Reshaping a minibinder against a histidine kinase/HSP90-like ATPase domain

The target, a Pseudomonadota protein containing this domain: MAPKASLSLLFKAVIEEVRDTFPLFKDIDGDNQFDFELFGGAYHVIYDALYVIIYNAAKHGKPTSHLEKFYTIDPSNYKIIVSVSSDIKDSDNEDYINSRLQVDQEMDIDNAQLSEDRSGIKKLYHLMKYDNNFVIEKIECSNRKVNIIFSYKVLHNV

The starting 66-residue binder: MKEAVKRAKKLYEKIKAAGGKATEEDMKELREIVKILKNAEDKESQDYLEVHQTIFKIIQLLNKAQ

The site spans the target's Gln33 to Phe39, Thr72 to Tyr78, and Val154 to Val158, offering exposed backbone among largely hydrophobic side chains. The binder meets it mainly with helix 3, helped by helix 2. Every structure and outcome here is computed, and nothing has been measured. Each trial makes replacements in the binder and is compared with the baseline, the leading design at that point.

What does Lys38Gly + Lys64Pro do to the interaction with the target?

Prediction: It loosens it, and we keep the starting design. Lys38 in helix 2 only grazes target Ser76, while Lys64 in helix 3 rests against target Phe39. The variant cannot be placed reliably. Glycine and proline both tend to destabilize helices, so either could be responsible.

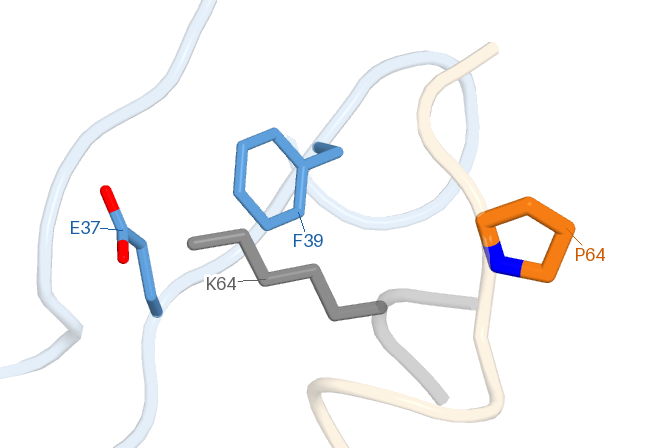
Lys64Pro near target Glu37 and Phe39, with the old side chain gray, the new one orange and target residues blue. Throughout, dashed lines are the polar contacts of just the one model drawn; a bond that most other predictions lack is treated as absent in the text.

Is His52Val a favorable change for binding?

Prediction: It is neutral, and the baseline stays. In helix 3, valine keeps histidine's contacts with target Phe34 and Pro75 but cannot supply its hydrogen bond to the target's Ile73 backbone. Binder Lys38 settles against target Ser76. The lost bond appears dispensable here.

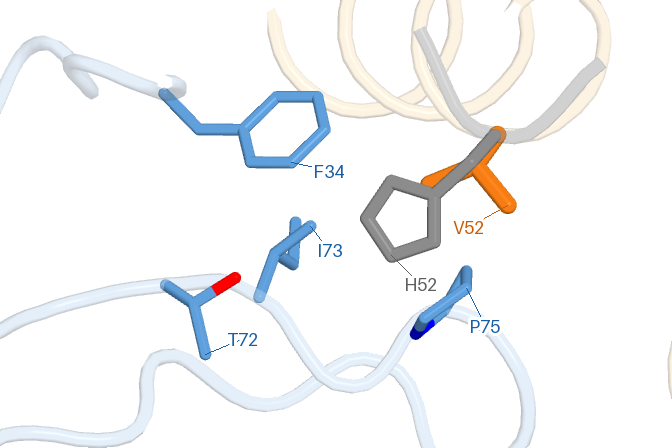
His52Val with target Phe34, Thr72, Ile73 and Pro75.

Should Leu37Tyr + Asn63Tyr go into affinity maturation?

Prediction: Yes, the pair seems to boost binding and enters the baseline. Tyr37 in helix 2 touches target Pro75, as leucine does. In helix 3, Asn63 contacts target Phe36 and hydrogen-bonds to the Val154 backbone; Tyr63 lies against target Phe36, Phe39 and Val154 and bonds to the Phe39 backbone instead. Binder His52 also gains a hydrogen bond to target Thr72. A ring with a polar tip plausibly suits this aromatic patch, though the two replacements share the credit.

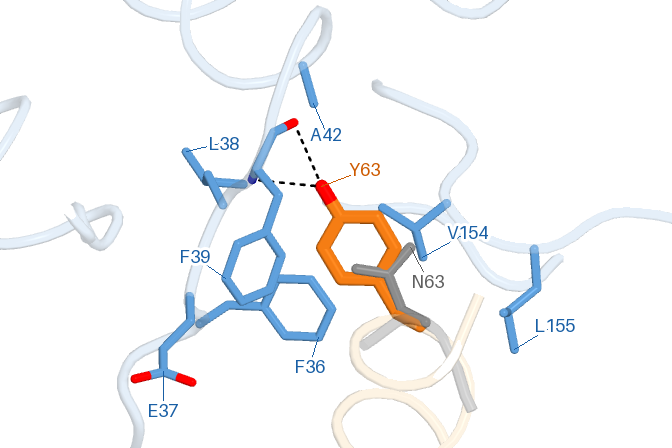
Asn63Tyr with target Phe36, Phe39 and Val154.

Is Met27Gln + Phe56Tyr bad news for binding?

Prediction: Neither good nor bad, so we leave it out. In helix 2, Gln27 merely brushes target Val158, which methionine contacts steadily, and binder Arg31 moves in. In helix 3, Tyr56 keeps phenylalanine's contacts with target Phe34, Asp35, Phe36 and Ile73, adding hydrogen bonds to the Asp35 and Phe36 backbone. Extra bonds need not bring a net gain.

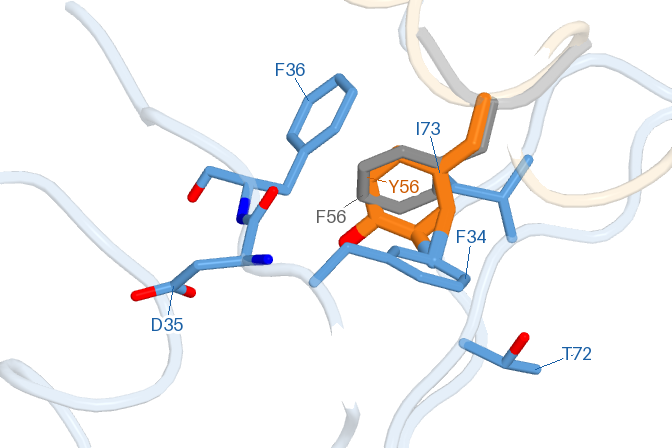
Phe56Tyr with target Phe34, Asp35, Phe36 and Ile73.

Can Ile59Phe + Tyr63Glu be regarded as beneficial?

Prediction: No, it is highly detrimental and is dropped. No dependable complex emerges. Ile59 in helix 3 nestles among target Phe36, Ile73, Pro75, Tyr78 and Leu155. Phenylalanine may crowd that space, while glutamate brings charge to the greasy patch that Tyr63 covers.

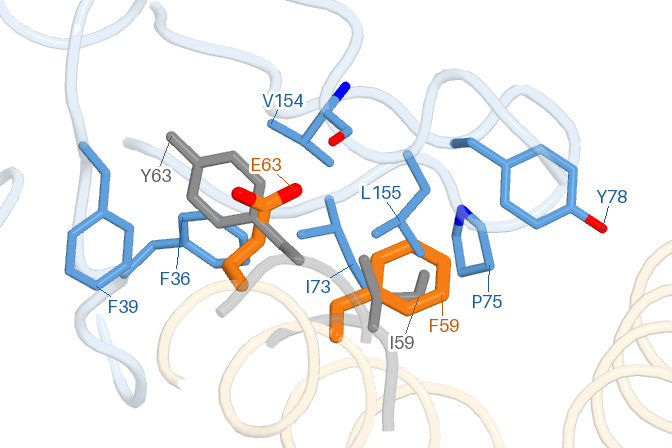
Ile59Phe + Tyr63Glu with target Phe36, Phe39, Tyr78 and Leu155.

How would Val34Trp change the interaction?

Prediction: It would weaken it, so valine stays. Val34 in helix 2 skims target Pro75, Ser76 and Tyr78. Tryptophan presses against Pro75, but binder Tyr37 loses that contact, Phe56 leaves target Asp35, and Lys64 loses its salt bridge to target Glu37. The bulky ring seems to shift the binder.

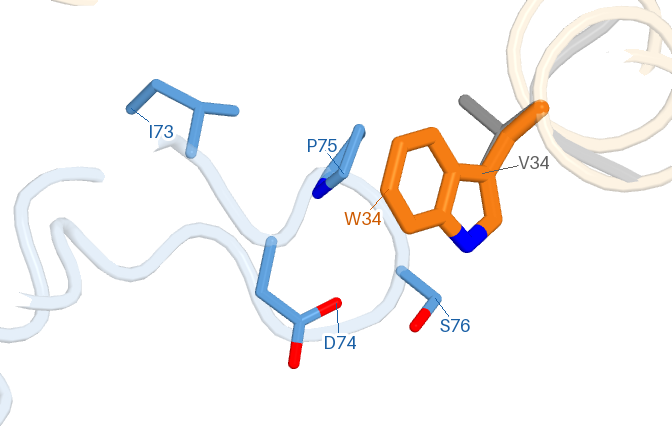
Val34Trp near target Pro75 and Ser76, with the old binder laid onto the new pose.

What does Leu30Phe + Ile59Ser + Leu62Val + Gln66Glu do to the interaction?

Prediction: It loosens it greatly, and we discard it. In the baseline, Leu30 in helix 2 grazes target Tyr78, Leu62 in helix 3 touches target Leu155, and the terminal Gln66 hydrogen-bonds to the target's Val154 backbone. The variant finds no trustworthy placement. Small, polar serine looks ill suited to Ile59's hydrophobic surroundings, but the other replacements may contribute.

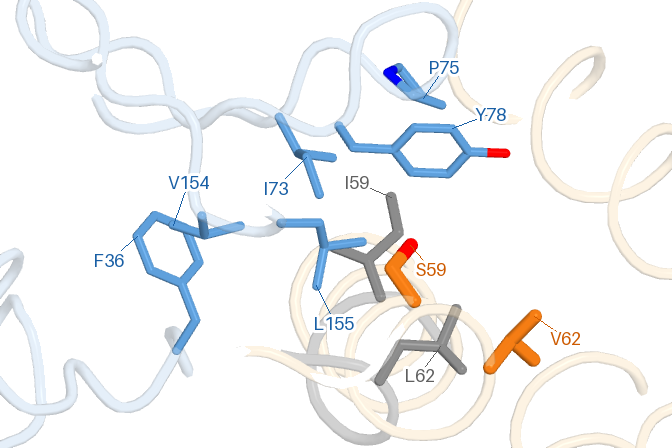
Ile59Ser + Leu62Val with target Phe36, Tyr78 and Leu155.

Is Tyr37Leu + Tyr63Lys favorable?

Prediction: No, it is strongly unfavorable, and both tyrosines stay. The binder's position becomes uncertain. Leucine simply restores the starting residue, which can contact target Pro75, so suspicion falls on lysine, a flexible, charged substitute for the ring between target Phe36 and Phe39.

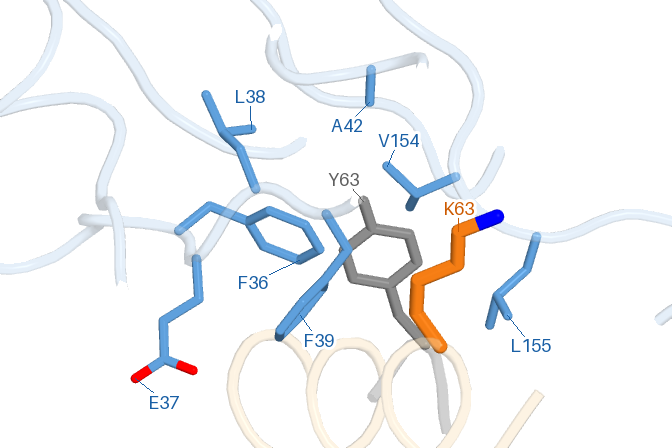
Tyr63Lys with target Phe36, Phe39 and Val154.

Does Gln53Asn + Ile59Val belong in affinity maturation?

Prediction: It is optional; binding seems unaffected, and the baseline stands. In helix 3, Asn53 reaches target Phe34, where glutamine now has no lasting contact. Val59 gives up target Pro75 but keeps Phe36, Ile73, Tyr78 and Leu155. A slightly smaller branched hydrophobe apparently serves here.

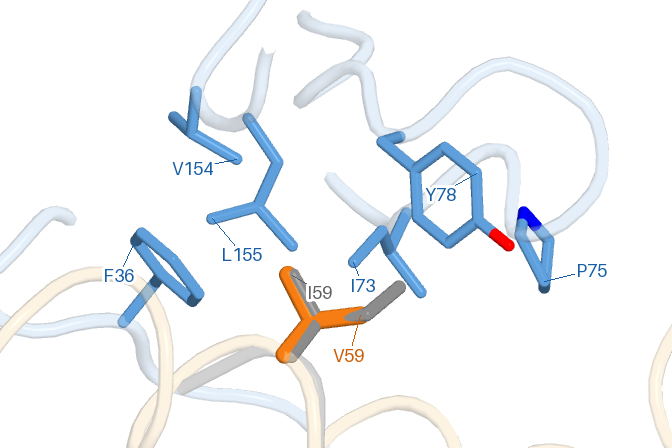
Ile59Val with target Phe36, Ile73, Pro75, Tyr78 and Leu155.

Is Ile55Tyr + Phe56Met + Gln60Asn + Tyr63Leu bad news?

Prediction: Yes, very bad news, and it goes no further. All four lie in helix 3, and no credible complex forms. Ile55 normally touches target Pro75, and Gln60 hydrogen-bonds to the target's Glu37 backbone. Asparagine may fall short of that bond, and leucine lacks Tyr63's hydroxyl, but we cannot single out a cause.

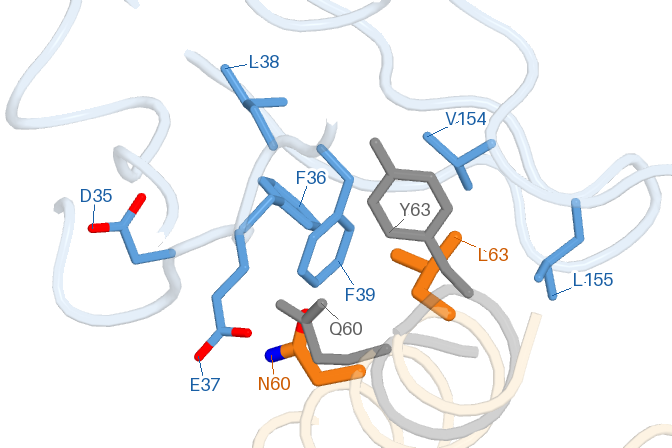
Gln60Asn + Tyr63Leu with target Phe36, Glu37 and Phe39.

Is Ile55Phe + Gln60Trp + Tyr63Glu + Lys64Val beneficial for engaging the target?

Prediction: No, it is severely detrimental and is set aside. The binding arrangement is unresolved. These replacements remove the side chains that hydrogen-bond to the target's Glu37 and Phe39 backbone, along with the salt bridge to Glu37, and add bulk beside target Pro75. Any of these could matter.

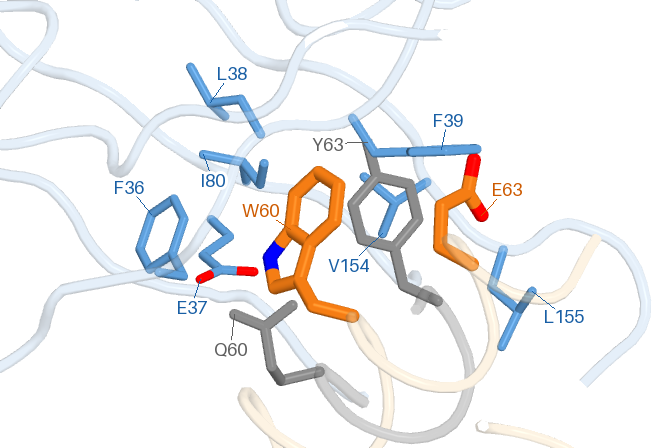
Gln60Trp + Tyr63Glu with target Phe36, Glu37 and Phe39.

How would Ala18Ser + Lys35Glu + Leu49Gln + Gln53Met change the interaction?

Prediction: It would strengthen it greatly, and all four join the baseline. Positions 18, 35 and 49, in helices 1, 2 and 3 respectively, have no lasting target contact before or after. Met53 newly lies against target Gln33 and Phe34, a reasonable setting for a flexible hydrophobe. Binder Arg31, Val34 and Lys38 gain contacts with target Val158, Tyr78 and Ser76, while His52 loses its bond to target Thr72 and Ile59 leaves target Pro75. Methionine is the visible candidate, but its effect is not isolated.

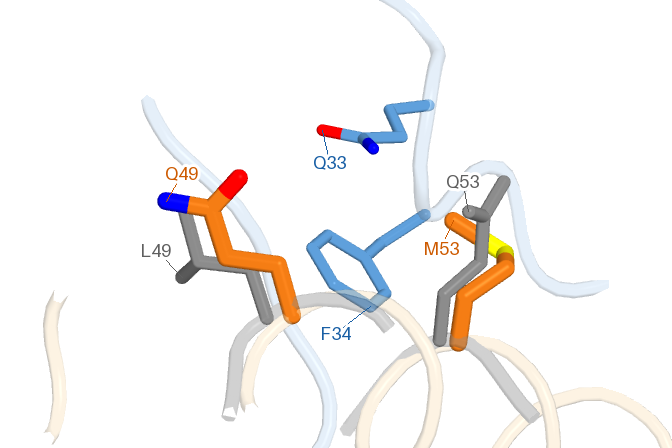
Leu49Gln + Gln53Met with target Gln33 and Phe34.

What does Gln60Leu do to the interaction?

Prediction: It loosens it sharply, so glutamine stays. Leucine still touches target Phe36 and reaches Ile73, but loses the contact and backbone hydrogen bond with target Glu37. Binder Ile59 and Tyr63 also part from target Phe36. This lone replacement suggests that glutamine's amide helps hold the helix in register.

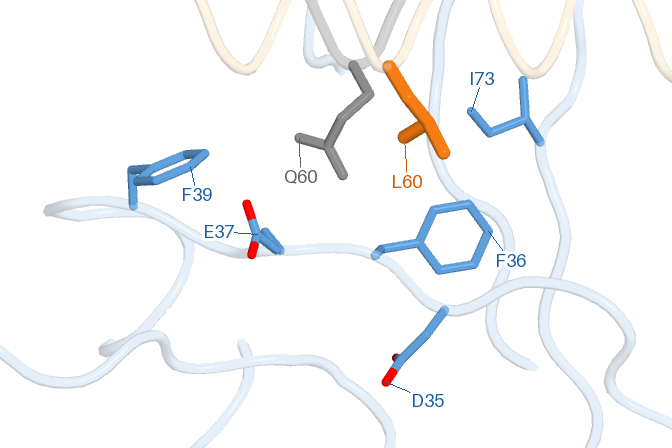
Gln60Leu with target Phe36, Glu37 and Ile73.

Is Phe56Ser a favorable change?

Prediction: Yes, it is favorable and enters the baseline. Serine keeps target Phe34 and Ile73 but relinquishes Asp35 and Phe36. Binder Lys57 and Gln60 now reach target Phe34, and Ile59 trades target Ile73 for Pro75, while His52 and Met53 lose target Phe34 and Gln33, respectively. Removing the ring may let the helix settle differently, though the contacts alone do not explain the gain.

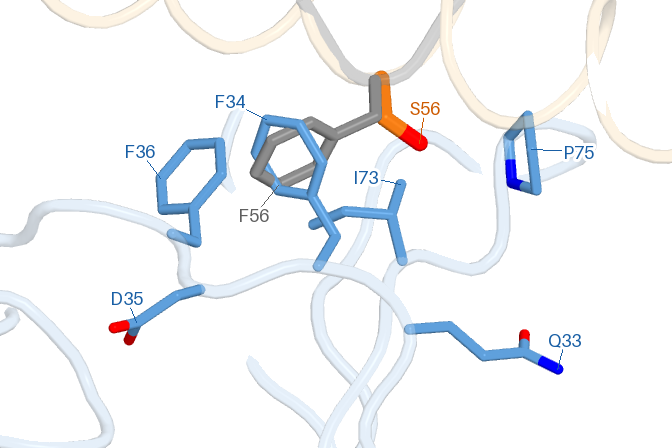
Phe56Ser with target Phe34, Asp35, Phe36 and Ile73.

Should Tyr37Leu + Tyr63Pro go into affinity maturation?

Prediction: No, it seems to undermine binding badly, and the baseline holds. The variant has no convincing placement. Tyr37 touches target Pro75, and Tyr63 now spans target Phe36, Leu38, Phe39 and Val154. Proline offers neither ring stacking nor a hydroxyl, and may distort helix 3.

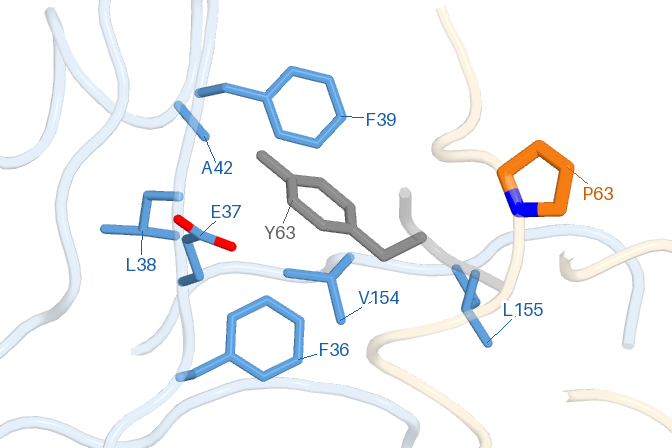
Tyr63Pro near target Phe36, Leu38 and Phe39, with the variant laid onto the earlier design's pose.

Is Lys38Leu + Lys64Val bad news for binding?

Prediction: Yes, and both lysines stay. Leu38 only brushes target Ser76, which lysine contacts steadily. Val64 keeps target Phe39 but forfeits the salt bridge to Glu37, and binder His52 loses its bond to the target's Ile73 backbone. The missing charge pair is a plausible cause, though not an isolated one.

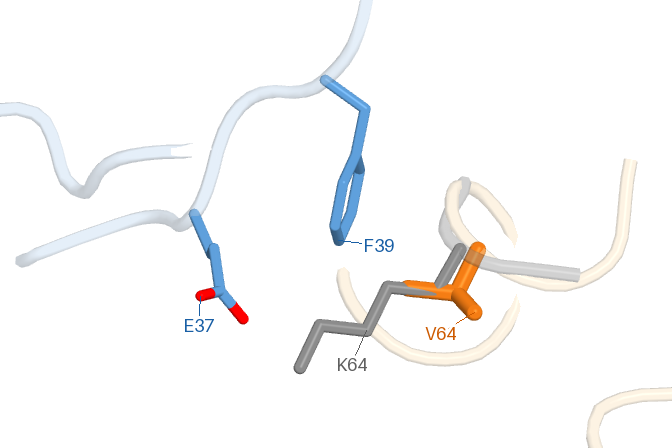
Lys64Val with target Glu37 and Phe39.

The best design overall carries Ala18Ser + Lys35Glu + Leu37Tyr + Leu49Gln + Gln53Met + Phe56Ser + Asn63Tyr. It is predicted to bind far better than the start, with a confidently modelled interface.

Its sequence: MKEAVKRAKKLYEKIKASGGKATEEDMKELREIVEIYKNAEDKESQDYQEVHMTISKIIQLLYKAQ

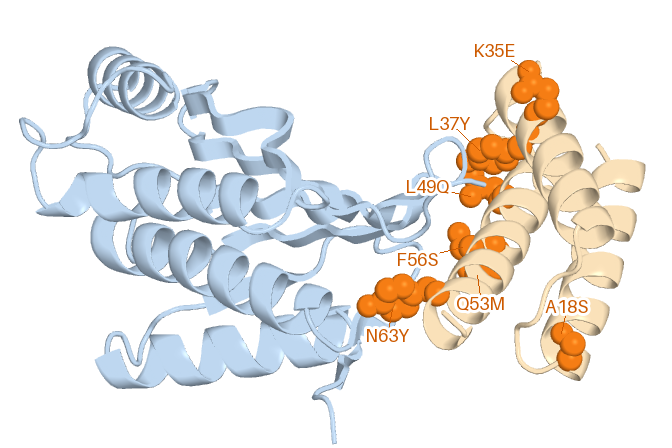
The final complex, target pale blue and binder pale orange, with side chains that differ from the start as orange spheres.

What does this target want? The predictions favor a helix 3 that combines hydrophobic contact with bonds to exposed backbone. Binder Gln60, bonded to target Glu37, has the clearest individual support. Position 63 appears to suit tyrosine against target Phe36 and Phe39, position 59 isoleucine or valine among target Phe36, Tyr78 and Leu155, and position 64 lysine opposite target Glu37. Position 56 does better with small serine than with phenylalanine. Met53 beside target Phe34 and Tyr37 beside target Pro75 come from favorable combinations, while His52 tolerates valine.

The predictions argue against leucine at binder position 60 and tryptophan at 34. More tentatively, because these come in combinations, they discourage charge or leucine at 63, phenylalanine or serine at 59, losing the lysines at 38 and 64, and glycine or proline in the contacting helices.